# Reshaping a minibinder for a cyanovirin-N domain protein

Our target is a cyanovirin-N domain-containing protein from the leotiomyceta fungi. The site is a patch of strands and loops, rich in aromatic side chains, together with the target's highly charged C-terminal tail.

Here is the target: MHFSTPISLSILLPLLATTASAASCTIDGSAAAYHWEVRASGVYGISGWCGGLWDNLNRWGGLCNPSYPYCNGQDGEMVWRFTTSVGCMRGHVESVWWEATKNEFGAITCVDAPEKKNKREEFKA

And here is our starting binder, 65 residues long: QNFDLRAMGVTTPSPQLQRSARELAAPARSGALTEDELFDHFDFIFPEVEDPEAGFREFMRQVRQ

Structure prediction before any mutation:
Amino acid sequence: MHFSTPISLSILLPLLATTASAASCTIDGSAAAYHWEVRASGVYGISGWCGGLWDNLNRWGGLCNPSYPYCNGQDGEMVWRFTTSVGCMRGHVESVWWEATKNEFGAITCVDAPEKKNKREEFKA
Amino acid sequence: QNFDLRAMGVTTPSPQLQRSARELAAPARSGALTEDELFDHFDFIFPEVEDPEAGFREFMRQVRQ
């Protein structure tokens, strides 16, 4: 009985389509800095992916030196956060993601984070 | 040197967050960032803190020790 073999090839094609990632990138800017947050689903072996992301970001070291680096997650949900000067551009972070992930989670397009103006503009210590 | 992250409202302390607190403490001590800029960084660094104003005040209290 060989009915499962042809179906297995068909199932493989849908499985490849289901690996499309829900990766997102937001930028939250201040006058002197950009705060970057990338989130991705379906990421396993997160520490290895984090290492590659940092290695690739460091190749832009003159422009994208990260402060407050964070890369962690659980249950397939990875969070990659860091702060840079304003010299680090969307194209740098998007290219780092592409190079580091090898398209396993799709490309990202970095967009401005929703405004949190009430907290920041009203805070005075 | 080591921050009491739980006192700041961090529910899941980690070596990464401890390092980030130490990194933010440097410009807090030197005056290289204004208090508004420090708060903006704090709120980003510690997004799990439910009351970032209170957490930031505690952070600054620990920095000043």

The structures and outcomes we discuss all come from computational prediction rather than measurement, and real binding may differ.

At the outset, the binder's first helix lies along target Y68 and Y70. Its second helix reaches target H35, W36, R81 and F82, while its second and third helices both touch F123 in the target's tail. We compare each variant with the parent, meaning the best design so far, and carry its swaps forward only if it scores above that parent.

## 1. E23W

We begin in the first helix with E23W, which scores far below the parent. The original glutamate rests against target Y68 and hydrogen-bonds to its backbone. With tryptophan, the binder cannot be placed reliably, perhaps because the bulky ring cannot reproduce that polar contact.

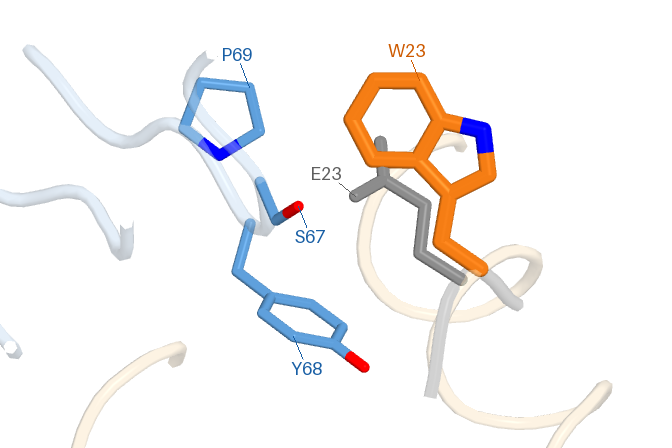
E23W near target S67, Y68 and P69, with the old side chain gray, the new one orange and target residues blue. In every panel, a dashed line is a polar contact in that particular model; only those that persist from model to model count as bonds in the text.

## 2. H41E

In the second helix, H41E is predicted to weaken binding. The parent's histidine sits against target H35, and the variant has no dependable placement. A small charged carboxylate may be a poor substitute for a ring here.

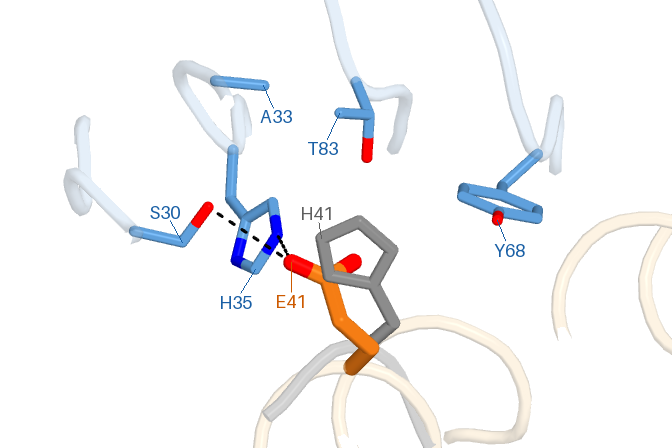
H41E beside target H35, Y68 and T83.

## 3. Q16M, S20M and H41I

Together, Q16M, S20M and H41I score far below the parent. The original residues touch target Y70, Y68 and H35 respectively, and binder Q16 also hydrogen-bonds to the backbone of target C71. The variant's position is uncertain, but the result suggests that an aromatic surface does not welcome just any hydrophobic side chain.

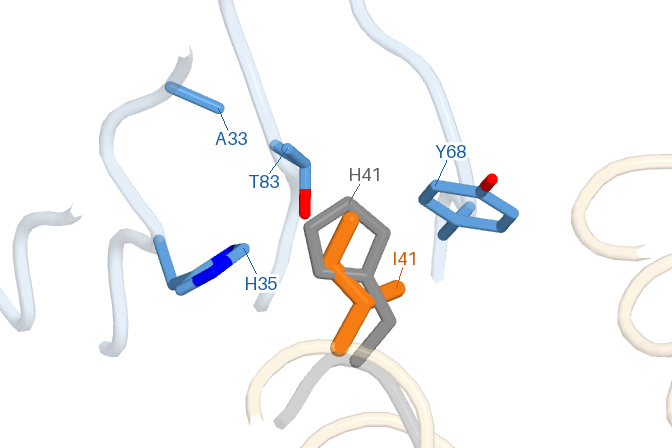
H41I with target A33, H35, Y68 and T83.

## 4. Q16H

With Q16H alone, the design is predicted to bind much more weakly. No clear docking arrangement emerges. Histidine can form hydrogen bonds too, but it may lack the flexible reach that lets glutamine lie along target Y70 while meeting the C71 backbone.

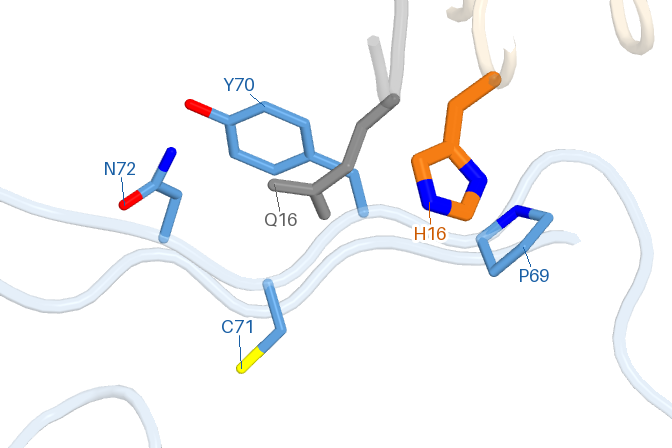
Q16H next to target Y70, C71 and N72.

## 5. L17Y, E23P and P52L

Combining L17Y, E23P and P52L is predicted to weaken binding sharply. In the parent, L17 leans on target Y70 and E23 holds target Y68, while P52, in the third helix, has no lasting partner. Proline could disrupt the first helix, but with three swaps and no trustworthy complex, we cannot assign blame.

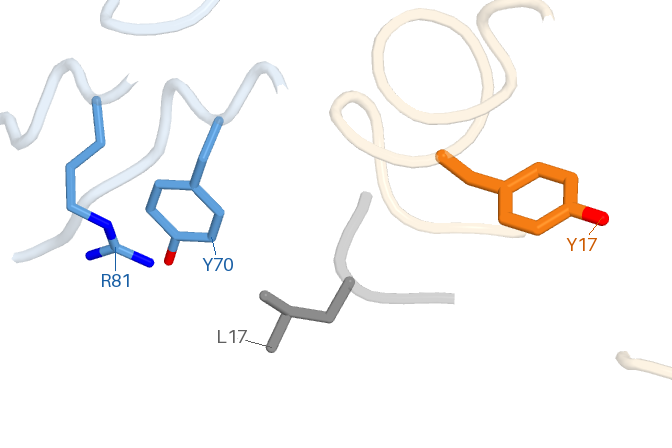
L17Y near target Y70 and R81, with the variant overlaid on the parent's pose.

## 6. L17R

L17R by itself also scores far below the parent. We replace the compact hydrophobic group against target Y70 with a long, charged one, and the binding geometry becomes uncertain. Since the tyrosine-containing variant fares poorly too, this spot may have little tolerance for larger, more polar side chains.

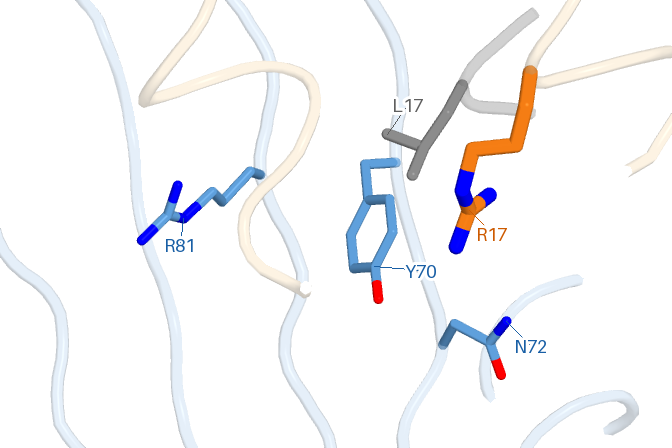
L17R alongside target Y70, N72 and R81.

## 7. A26Q, P27K and E48D

The variant with A26Q, P27K and E48D scores above the parent and takes its place. Binder positions 26 and 48 make no steady contact before or after, and position 27 still only grazes target Y68, so their own contacts do not explain the gain. Elsewhere, binder E23 now touches and hydrogen-bonds to target S67. Removing a proline may let the first helix settle better, though that swap is not tested alone.

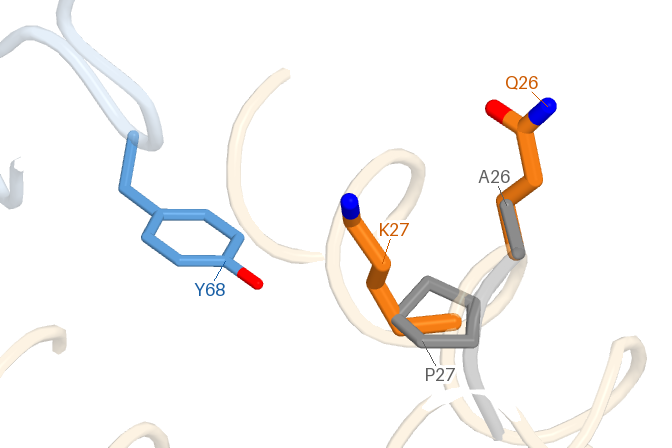
P27K and A26Q with target Y68.

## 8. L24V and I45F

Pairing L24V with I45F is predicted to weaken binding greatly. The original residues press on target Y68 from the binder's first and second helices. Shrinking one and enlarging the other leaves no convincing placement, which hints that the fit around this tyrosine depends on shape.

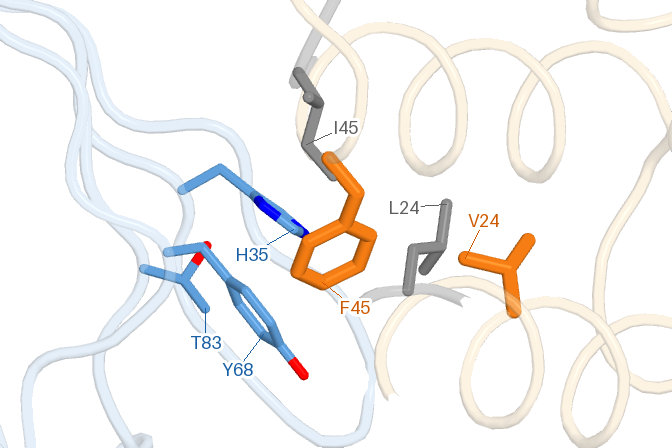
I45F and L24V among target H35, Y68 and T83.

## 9. L24F and E53Q

Next come L24F and E53Q, which together score far below the parent. Binder L24 normally meets target Y68, and binder E53 meets target F123. Phenylalanine might crowd the tyrosine, but the modelled complex is too uncertain to show it.

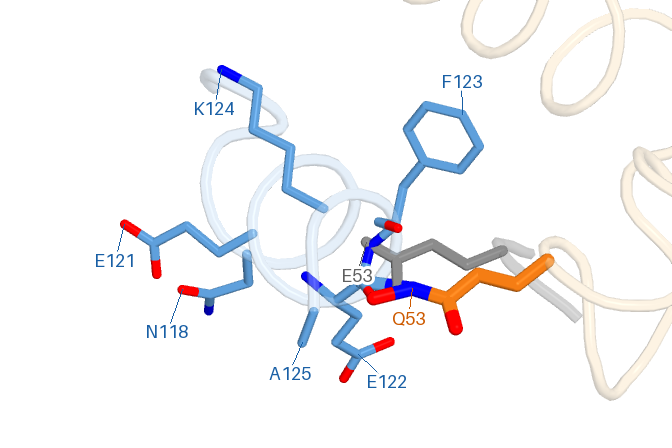
E53Q near the target's tail, including N118, E121 and F123.

## 10. H41K and E53A

With H41K and E53A, the design is predicted to bind more weakly. Lysine only brushes target H35 and Y68, where histidine sits against both, while alanine keeps the contact with target F123. Binder D40 gains a salt bridge to target R120, but binder Q16 shifts from target Y70 and C71 to P69, and binder E23 loses its hydrogen bond to target S67. Those losses plausibly outweigh the gains.

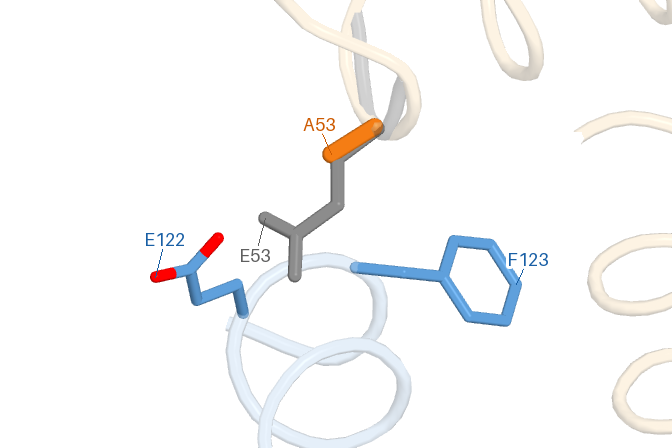
E53A beside target E122 and F123, with the old binder overlaid on the new pose.

## 11. E53N and F56Y

In the third helix, E53N and F56Y are predicted to strengthen binding greatly, and both pass into the new parent. The old side chains lie against target F123. Now the asparagine hydrogen-bonds to the backbone of target K119 and E121, and both new residues touch target R120.

The binder's second helix joins in: E35 contacts target R120, D36 forms a salt bridge with it, and F39 trades target F123 for N118. The pair seems to favor a fuller grip on the tail, although we cannot divide the credit.

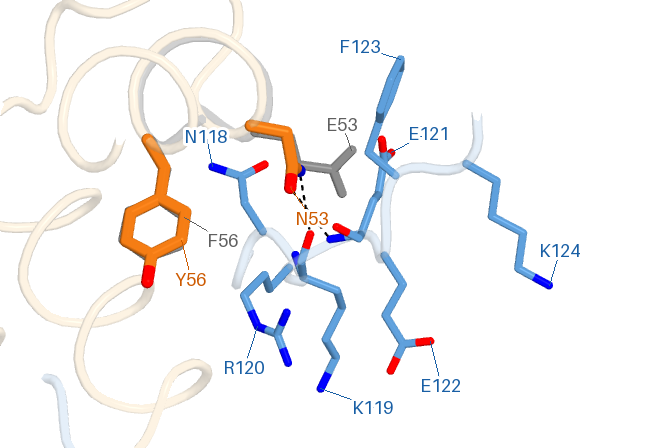
E53N and F56Y with target residues N118 through K124.

## 12. N53W

N53W scores below this new parent. Tryptophan returns to target F123 and gives up the backbone hydrogen bonds, while binder E35 and D36 lose target R120 and binder F39 loses target N118. Because binder Y56 is still present, we can infer that the small amide helps organize that whole arrangement.

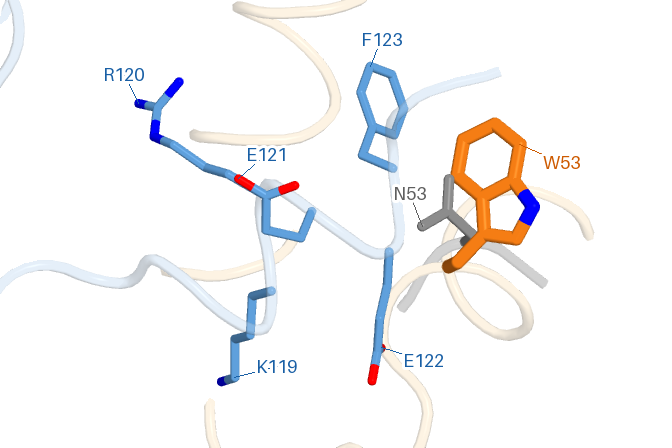
N53W with target residues K119 through F123.

## 13. E35T, F39L and D40N

Three swaps in the second helix, E35T, F39L and D40N, score far below the parent. Asparagine preserves the hydrogen bond to target H35. However, threonine lets go of target R120, and leucine keeps that arginine but exchanges target N118 and K119 for F123. The arginine's salt bridge moves from binder D36 to D43. A looser hold around target N118 may be the cost.

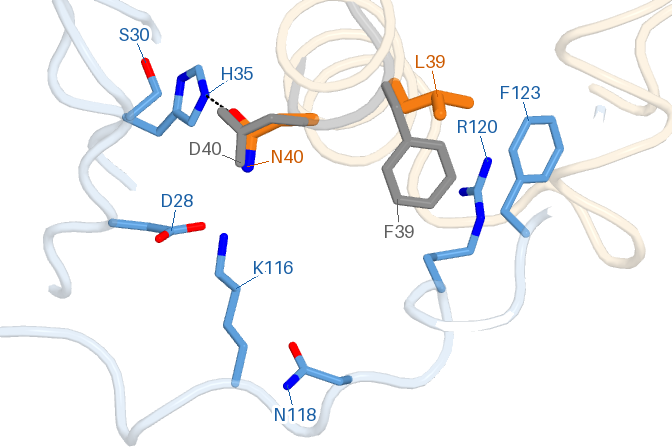
F39L and D40N near target H35, N118, R120 and F123.

## 14. Q16K and R57K

A variant carrying Q16K and R57K is predicted to bind far more weakly. Neither lysine finds a steady partner, so binder position 16 loses target Y70 and C71, and position 57 loses target F123. Binder P47 also leaves target R81. Given Q16H, losing the glutamine is the likelier cause.

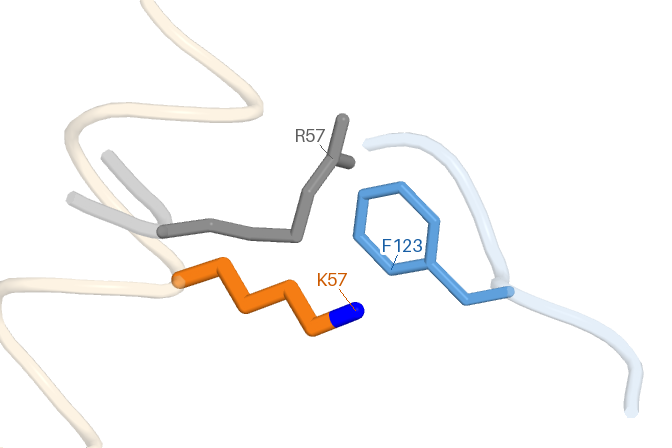
R57K and target F123.

## 15. H41E and F44Q

H41E together with F44Q scores far below the parent. Binder F44 spans target H35, W36, R81 and F82; glutamine keeps only H35 of these and turns toward target D28, forming a hydrogen bond. The new glutamate leaves target H35 but hydrogen-bonds to target Y68, as does binder K27. Added hydrogen bonds apparently cannot repay the loss of broad aromatic packing.

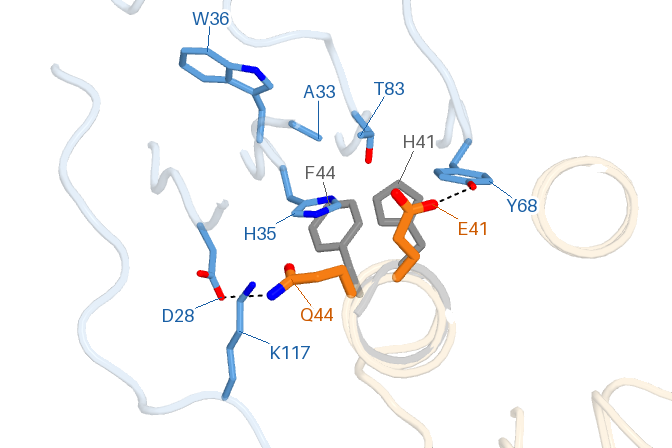
F44Q and H41E among target D28, H35, W36 and Y68.

## 16. L24I and Y56S

Making L24I and Y56S is predicted to weaken binding severely. Isoleucine changes the branching beside target Y68, and serine removes the ring that lies against target R120. Either could matter, and there is no reliable structure to separate them.

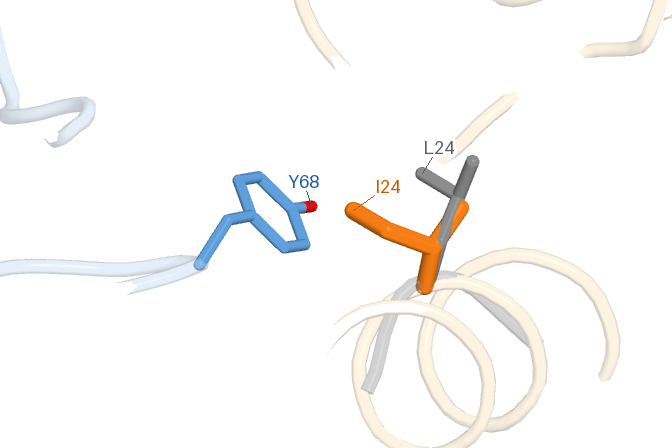
L24I beside target Y68, with the variant superimposed on the parent's pose.

## 17. E23P, E35S and D43R

The combination of E23P, E35S and D43R scores far below the parent. It alters the binder's links to target S67 and Y68, to R120, and to N118, respectively, and the new orientation is unresolved. A proline within a helix and a positive charge near a lysine-rich tail are both plausible liabilities.

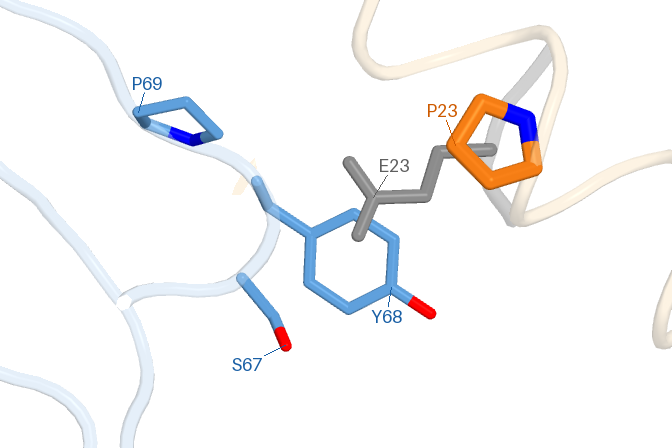
E23P with target S67, Y68 and P69.

## 18. E23L and P47D

With E23L and P47D, we get a design predicted to bind much more weakly. Leucine still touches target Y68 but loses the hydrogen bonds to that residue's backbone and to target S67. In the binder's loop, aspartate keeps proline's contact with target R81 and forms salt bridges to target R39 and R81, yet it also approaches the negative target E37. Lost hydrogen bonds and charge repulsion may outweigh the new attractions.

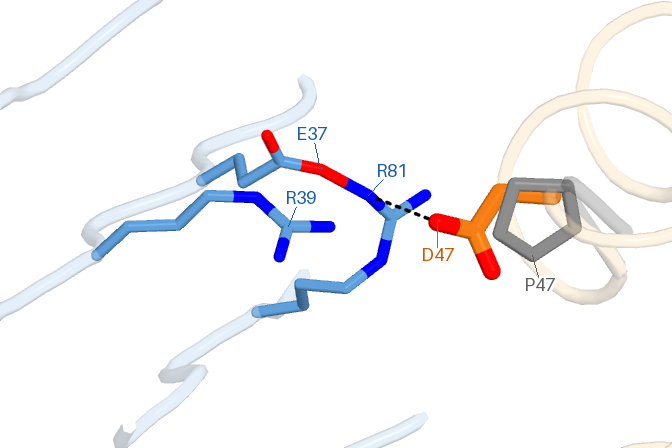
P47D amid target E37, R39 and R81.

## 19. S14D

S14D, in the loop before the first helix, is predicted to bind much more tightly, and we keep it. Serine only skims target Y70, whereas aspartate hydrogen-bonds to target N72. Its carboxylate is a good acceptor with a little more reach, which probably lets it secure this edge of the interface.

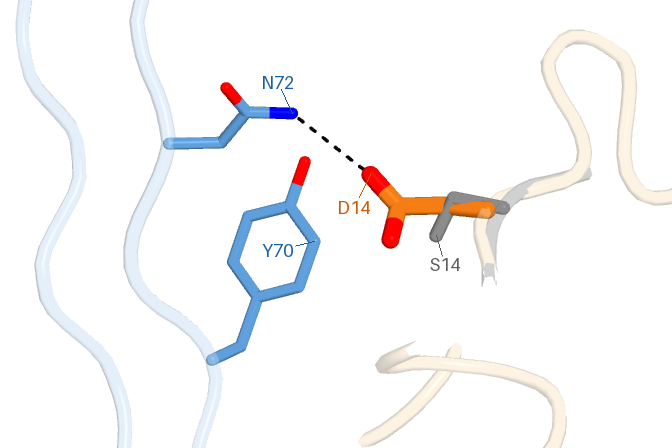
S14D next to target Y70 and N72.

## What this target wants from a binder

The best design carries S14D, A26Q, P27K, E48D, E53N and F56Y. It scores far above the start, and its interface is predicted with confidence.

Here is its sequence: QNFDLRAMGVTTPDPQLQRSARELAQKARSGALTEDELFDHFDFIFPDVEDPNAGYREFMRQVRQ

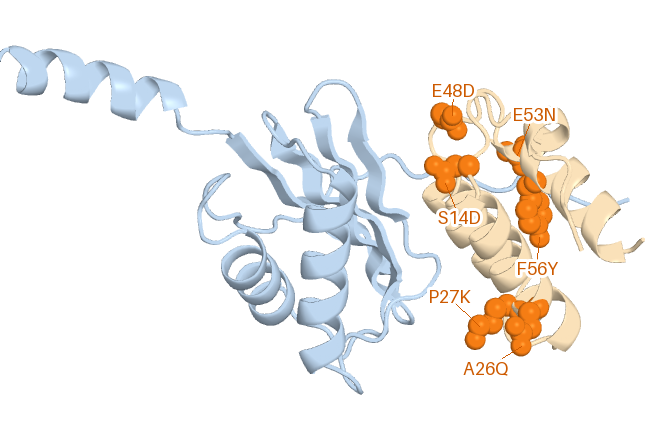
The final complex, with the target pale blue, the binder pale orange and side chains changed from the start as orange spheres.

Along the target's S67 to N72 stretch, the predictions favor well-placed hydrogen bonds from binder D14, Q16 and E23, with binder L17 and L24 fitted against the two tyrosines. Around target H35 and R81, they favor rings at binder positions 41 and 44. At the tail, they favor a small amide at binder position 53 to meet the backbone, with aromatic F39 and Y56 and acidic E35 and D36 gathered around target R120. The evidence is most direct for binder positions 14, 16, 17, 23, 41 and 53, each of which is swapped alone.

The predictions argue against proline within the first helix, larger polar groups at binder position 17, and reshaping the hydrophobic contacts around target Y68. They also discourage trading the hold on target N118 through E121 for contact with F123, or giving up established packing and hydrogen bonds to gain new polar contacts elsewhere.